Minibinder variants against archaeal ribonuclease P protein component 1

The target was ribonuclease P protein component 1, from Archaea.

Target sequence: MISEKNIVQHELIGLEVEVLECTDASKKGLQGTVIDETQSTLILSDTKGESKRIPKAECTFRFSLKGDKIYVLGTLLVGRSADRTKKRLKKW

Starting binder: SDREKLKRILRKNGYELSDEVLEEILNVVREYGDFIEQIYRAKEVFKRHGEKDKDLLNFALLVAIAILYGVSDKRLERIANRALERMRRDQ

A model of the two together, with the target as the first chain:
Amino acid sequence: MISEKNIVQHELIGLEVEVLECTDASKKGLQGTVIDETQSTLILSDTKGESKRIPKAECTFRFSLKGDKIYVLGTLLVGRSADRTKKRLKKW
Amino acid sequence: SDREKLKRILRKNGYELSDEVLEEILNVVREYGDFIEQIYRAKEVFKRHGEKDKDLLNFALLVAIAILYGVSDKRLERIANRALERMRRDQ
């Protein structure tokens, strides 16, 4: 039986992302690849190769994952990848 | 209730899900904090109930998350409209 208790948290770095909506209107529609993240932000490399810092909690994102489109409220992403992974490993 | 709010937003946008499915989707969001896990579990809910519409899954899950995280009605409307607009372009 597949156990939800053992699922390792997914890394965001490397995913294609679009900013669907954001309280900062200048961020709406930005597209690129996630190249880094902090506790409160995603860093994406846009289509011109420029780095953009995007506030997680203020935005809604569309990720592309192996042909699936995933729509995520950015509040859900707050926290660094290592911290999210660390929590899951403790439950194992 | 959260279920009634989710149902109203879905119906407003041309979608319908049974009360049982709506409650199970809400419970997925309540029980799991990781969005990848939530997607996997929500896909299982749809499979158990014979629902095959991927856009409906994505939309219902997004709205459920927004409701449970306390997003204001105005912000939720913008999020929902933008997501539906984007989904239509993918068609």
């Amino acid at each position: 039986m597949i156990s939800e208790k053992n699922i390792v948290q997914h890394e965001l770095i490397g995913l294609e992302v679009e900013v669907l909506e954001c309280t900062d209107a200048s961020k709406k529609g930005l597209q690129g690849t996630v190249i880094d993240e902090t506790q409160s932000t995603l860093i994406l490399s846009d289509t011109k190769g420029e780095s953009k810092r995007i506030p997680k909690a203020e935005c809604t994102f569309r990720f592309s994952l192996k042909g699936d489109k995933i729509y995520v409220l950015g509040t859900l992403l707050v926290g660094r990848s290592a911290d999210r992974t660390k929590k899951r490993l403790k439950k194992w | 209730s959260d279920r009634e709010k989710l149902k109203r937003i879905l119906r407003k946008n041309g979608y319908e899900l049974s009360d049982e499915v709506l409650e199970e989707i809400l419970n997925v969001v309540r029980e799991y904090g990781d969005f990848i896990e939530q997607i996997y579990r929500a896909k299982e809910v749809f499979k158990r109930h014979g629902e095959k519409d991927k856009d409906l899954l994505n939309f219902a899950l997004l709205v459920a998350i927004a409701i449970l995280y306390g997003v204001s009605d105005k912000r939720l409307e913008r999020i929902a409209n933008r997501a539906l607009e984007r989904m239509r372009r993918d068609q």

All structures and binding outcomes here were predicted by computer, and none was measured.

The first candidate carried R82F. In binder helix 5, R82 had hydrogen-bonded to the backbone of target L20 and rested against L20 and the like-charged K28. The binder with R82F was predicted to underperform the starting design, which remained the running best. It could not be placed reliably, but a rigid aromatic ring may have suited this partly polar spot poorly.

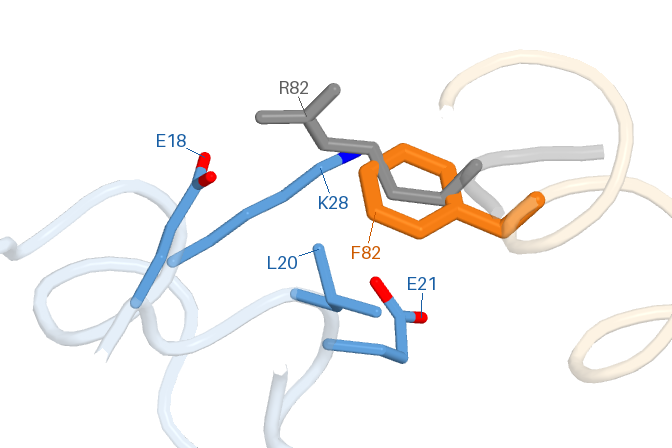
R82F, with the old side chain gray, the new one orange, and target E18, L20, E21 and K28 blue. The close-ups each come from a single predicted structure, whose polar contacts are dashed; a bond that most other predictions lack is treated as absent in the text.

I79L altered a helix 5 residue that had leaned on target T60. Where this swap was made, predicted affinity fell steeply. The binding geometry was uncertain; since the two side chains are equal in size, their branching perhaps mattered.

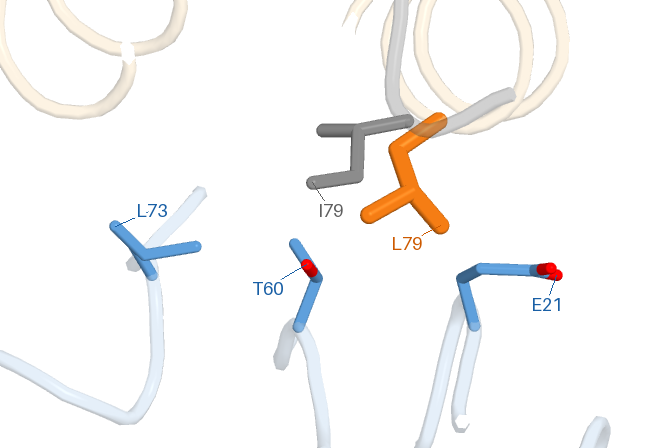
I79L, overlaid on the earlier design's pose, with target E21, T60 and L73.

D34E+R78Y changed a loop residue grazing target Q9 and a helix 5 arginine salt-bridged to target E21. The computed verdict was reduced binding. No dependable arrangement emerged, and neither swap could be blamed alone.

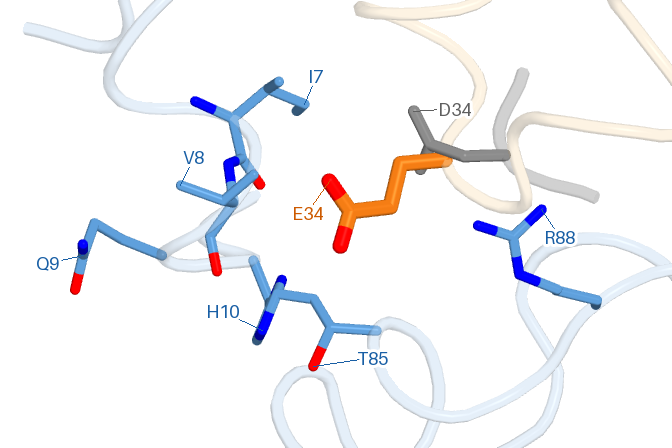
D34E with target I7, V8, Q9, H10, T85 and R88.

R78H replaced only that partner of target E21. Predicted affinity was diminished versus the running best. The new contacts were unresolved, though histidine, shorter and mostly neutral, would probably pair less well with glutamate.

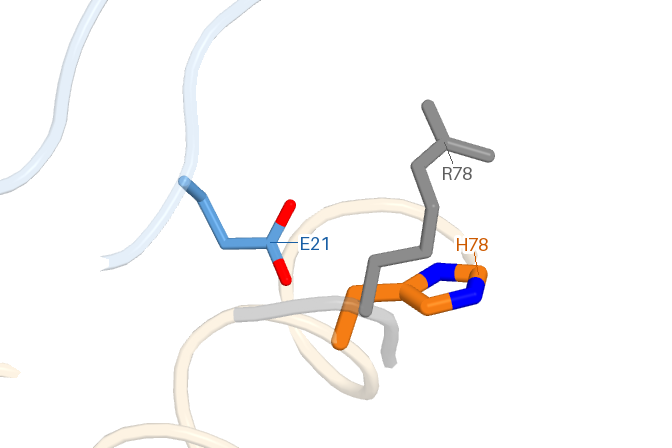
R78H beside target E21.

R78A cut the same salt-bridging side chain to a methyl group. Modelled binding strength seemed lower than for the running best. Placement was again doubtful, but the results suggested that the starting design, at least, relied on this contact with target E21.

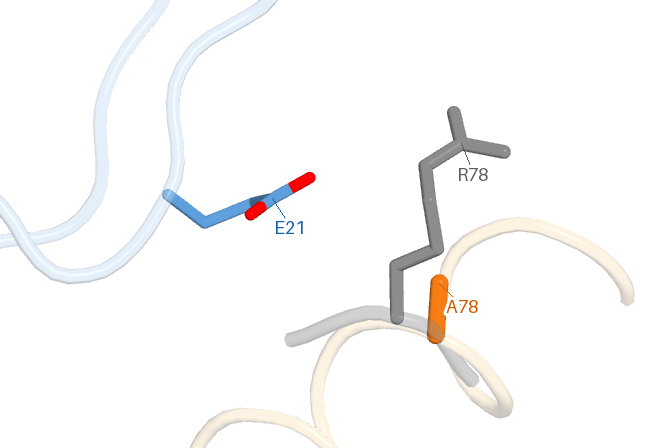
R78A, overlaid on the earlier design's pose, with target E21.

F35P fell in helix 3, where F35 had nestled among target L12, I70, V72, L76 and L77. After this swap, the binder showed a large predicted gain in affinity and became the running best. P35 touched only V72, L76 and L77 of that patch. Proline often suits the start of a helix, and its compact ring may have let this one seat more comfortably.

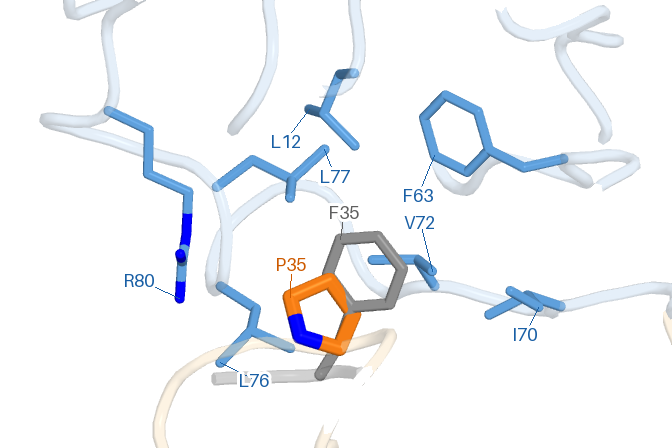
F35P with target L12, F63, I70, V72, L76, L77 and R80.

I39W, a turn along helix 3, replaced a residue lying against target I70. The binder with I39W was predicted to outbind the running best, and the swap was kept. W39 spanned target D68 and I70, while binder Y40 gained packing on target L65 and a hydrogen bond to D68. The broad ring probably covered this surface more fully.

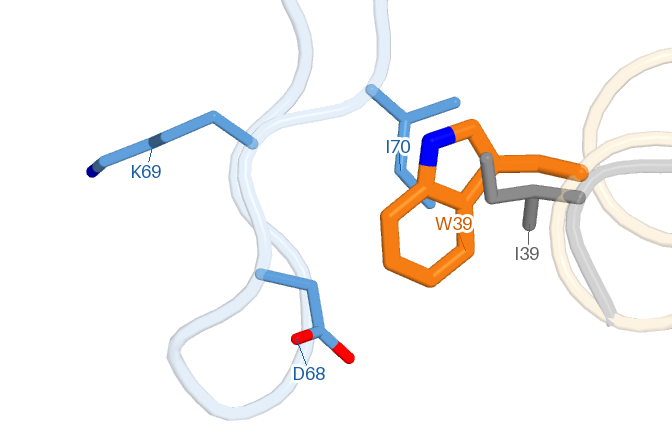
I39W with target D68, K69 and I70.

R75G+R78Y changed helix 5, where R75 had hydrogen-bonded to the backbone of target A57 and R78 had rested on target E21. Where both swaps were made, computed affinity dropped sharply. G75 made no lasting contact and Y78 only brushed E21. Lost contacts or a helix loosened by glycine could have been responsible.

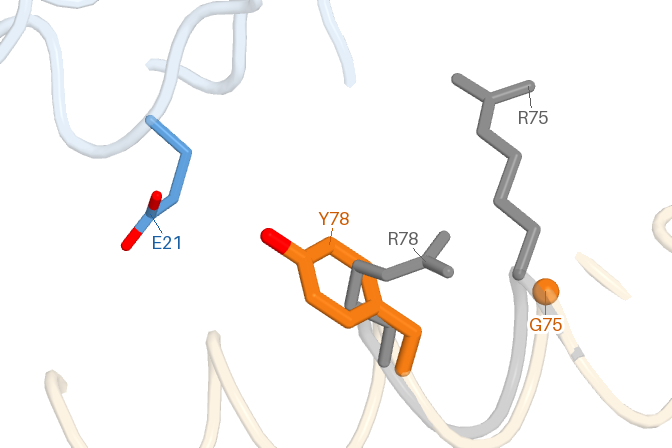
R75G+R78Y near target E21, with the old binder overlaid on the new pose.

Next came W39Y+R86A. W39 had covered target D68 and I70; R86, in helix 5, had salt-bridged to target E18 and touched L20, Y71 and the like-charged R62. The predicted verdict was essentially unchanged binding, so the running best stood. Y39 kept the packing and hydrogen-bonded to D68, while A86 reached only Y71. Another aromatic apparently sufficed at 39, and the salt bridge seemed dispensable.

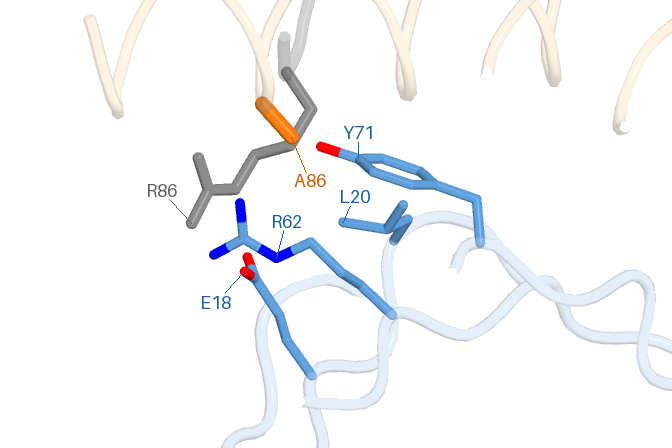
R86A with target E18, L20, R62 and Y71.

In E37S+Y69W, E37 of helix 3 had hydrogen-bonded to target H10, and Y69 of helix 4 had hydrogen-bonded to target K5 and touched L76. Predicted affinity was greatly diminished versus the running best. S37 merely skimmed target V8, and W69 met target T75, L76 and R88 without the bond to K5. Lost hydrogen bonds or added bulk may have hurt, but this pair could not separate the causes.

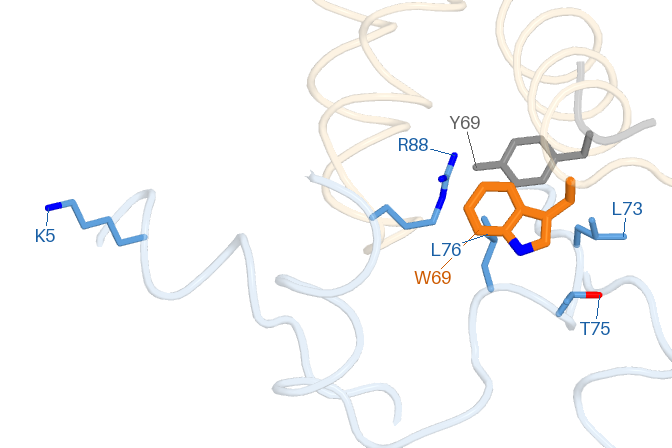
Y69W with target K5, L73, T75, L76 and R88.

P35M+W39S replaced the proline on target V72, L76 and L77 and the tryptophan on target D68 and I70. Modelled binding strength seemed far lower than for the running best. The binder shifted, with M35 reaching target L12, F63, I70, V72 and L77, and S39 retaining only I70. A longer residue at 35 with a small one at 39 plausibly undid the seating of helix 3.

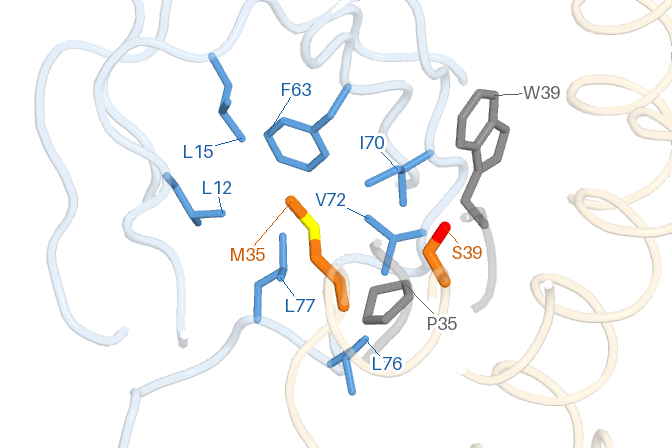
P35M+W39S with target L12, L15, F63, I70, V72, L76 and L77.

R86V replaced the arginine lying across target E18, L20, R62 and Y71. After the swap, the binder showed approximate parity in predicted affinity, and the running best stayed. V86 lost E18 but kept the other partners. Relief from repulsion by target R62 may have offset the missing salt bridge.

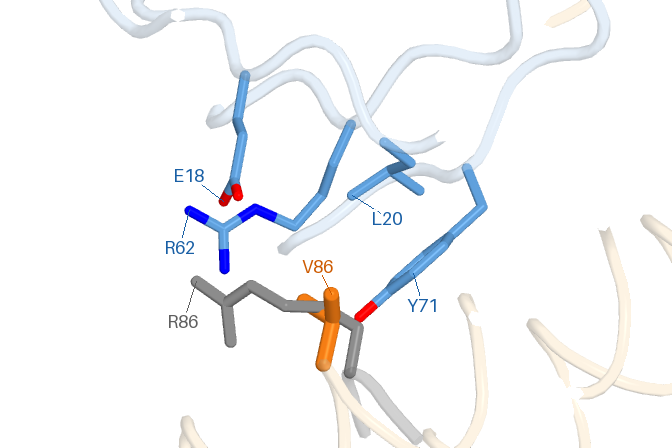
R86V with target E18, L20, R62 and Y71.

R30K, in helix 2, changed a residue that had scarcely reached target K5. The binder with R30K was predicted to roughly match the running best and was set aside. K30 had no persistent partner, so conserving the charge at this fringe likely altered little.

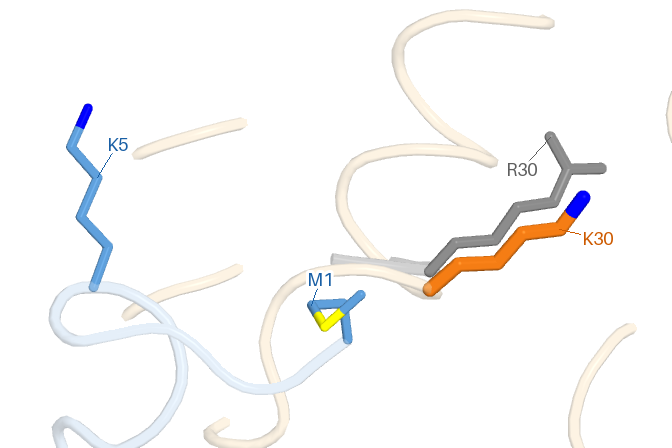
R30K with target M1 and K5.

In I65Q+R82A, I65 of helix 4 had pressed on target L73 and L76. R82 had salt-bridged to target E18, hydrogen-bonded to the L20 backbone and touched E21 and K28. Where these swaps were made, predicted affinity climbed, giving a new running best. Q65 kept its packing and added a hydrogen bond to the target L73 backbone, while A82 only grazed L20 and E21. Binder L62 gained contact with target Y71 and V72. The new bond, less repulsion from target K28, or both may have helped; neither swap was tested alone.

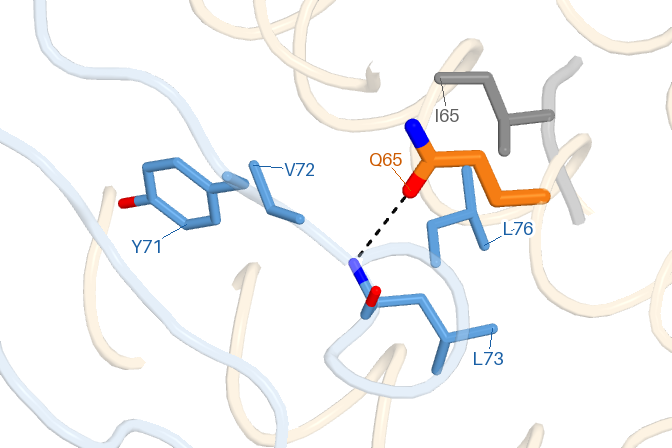
I65Q with target Y71, V72, L73 and L76.

E31K+R86M altered a helix 2 residue lightly touching target R88 and the arginine on target E18, L20 and R62. The computed verdict was little change in binding, and neither swap was kept. K31 stayed marginal, while M86 lay against the arginine's partners and target Y71. Nonpolar packing apparently served as well as the salt bridge.

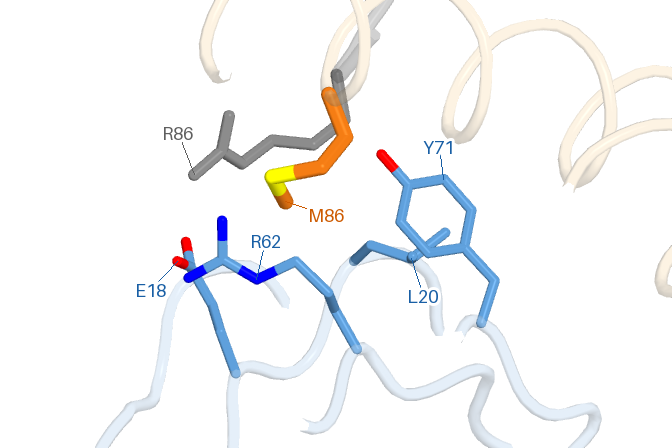
R86M with target E18, L20, R62 and Y71.

E37S then came alone, where E37 had touched target V8 and hydrogen-bonded to H10. Predicted affinity was about retained, leaving the running best in place. S37 also bonded to H10. This pointed toward Y69W as the source of the earlier paired loss, although the surrounding binder had since changed.

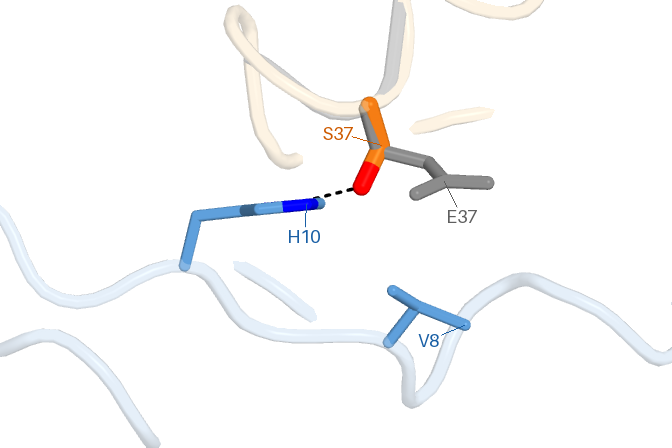
E37S with target V8 and H10.

In I36L+R89M, I36 of helix 3 had sat against target H10 and I70, and R89 of helix 5 had salt-bridged to target E18. Modelled binding strength seemed level with the running best, which was kept. L36 added target L12, while M89 found no stable partner. Either both swaps were mild or their effects cancelled.

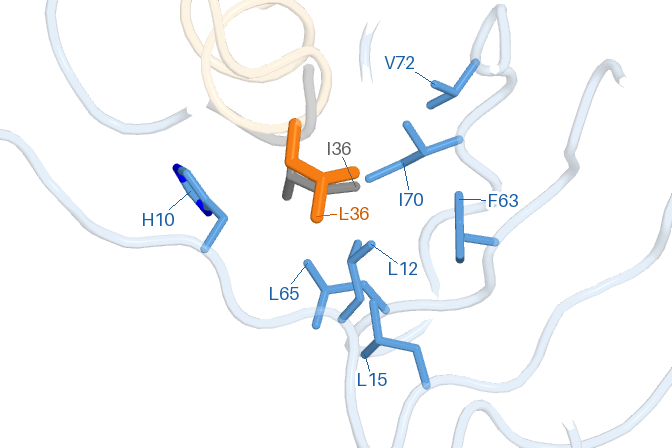
I36L with target H10, L12, L15, F63, L65, I70 and V72.

R78V+E85R replaced helix 5 residues salt-bridged to target E21 and K28, respectively. Afterward, the binder showed near parity in predicted affinity and was not carried forward. V78 still leaned on E21, and R85 made no regular contact. Valine's packing may have sufficed, or the swaps already kept may have eased the reliance on R78.

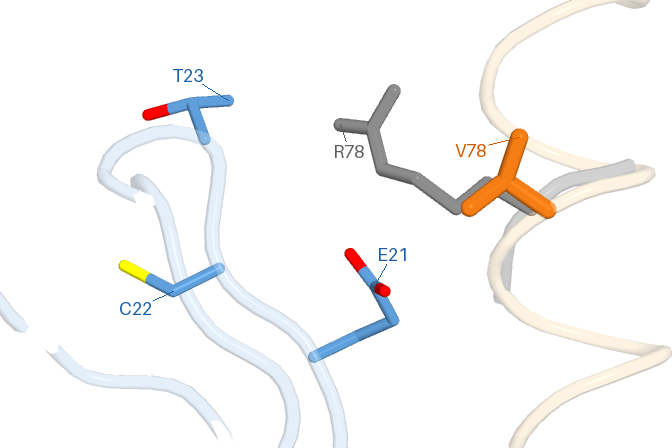
R78V with target E21, C22 and T23.

In R30K+R86A, R30 had brushed target R88 and L89, and R86 had contacted target E18, L20 and R62. The binder with both swaps was predicted to about match the running best and did not replace it. K30 met target W92 through packing and a backbone hydrogen bond, and A86 touched target L20 and Y71. Both positions again appeared tolerant.

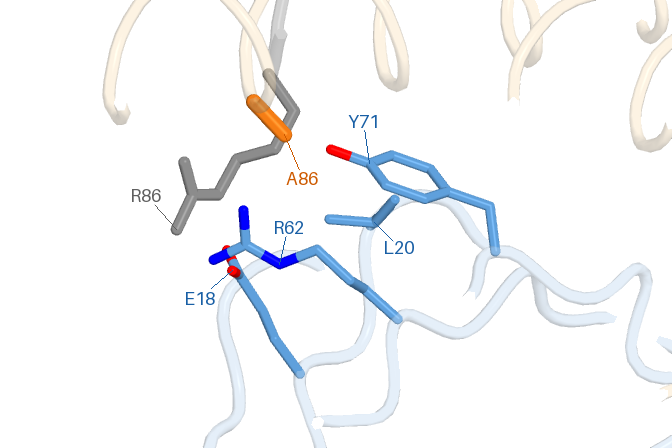
R86A beside target E18, L20, R62 and Y71.

The best design overall carried F35P+I39W+I65Q+R82A and was predicted to bind far better than the start, with a confidently modelled interface.

Final binder: SDREKLKRILRKNGYELSDEVLEEILNVVREYGDPIEQWYRAKEVFKRHGEKDKDLLNFALLVAQAILYGVSDKRLERIANAALERMRRDQ

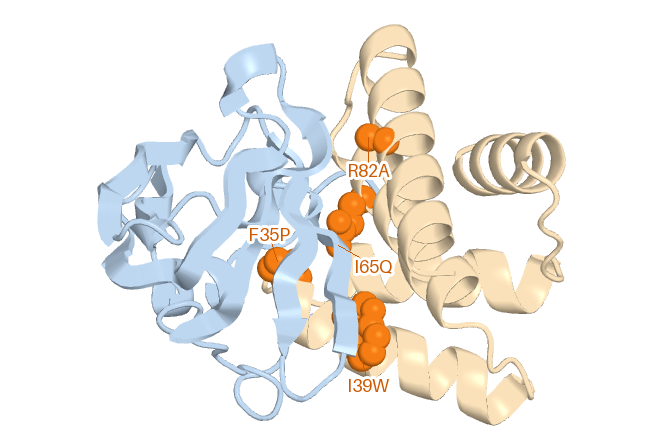
The whole final complex, with the target pale blue, the binder pale orange, and side chains differing from the start as orange spheres.

Against this target, the predictions favored a compact proline at binder position 35, facing target V72, L76 and L77, and a large aromatic at 39, over target D68 and I70. They favored glutamine at 65, bonding to the target L73 backbone, together with alanine at 82. Binder N58 and L62, never varied, supplied backbone hydrogen bonds and nonpolar packing along the target strand around Y71. Isoleucine was preferred at 79, and paired swaps argued more tentatively for keeping binder Y69 and R75.

Arginine was the safest choice at binder position 78, opposite target E21, although valine was tolerated in a later pair. Position 86 accepted several nonpolar residues, 30 accepted lysine and 37 accepted serine. The predictions disfavored leucine at 79 and phenylalanine at 82 and, on the evidence of pairs only, tryptophan at 69, glycine at 75 with tyrosine at 78, and methionine at 35 with serine at 39.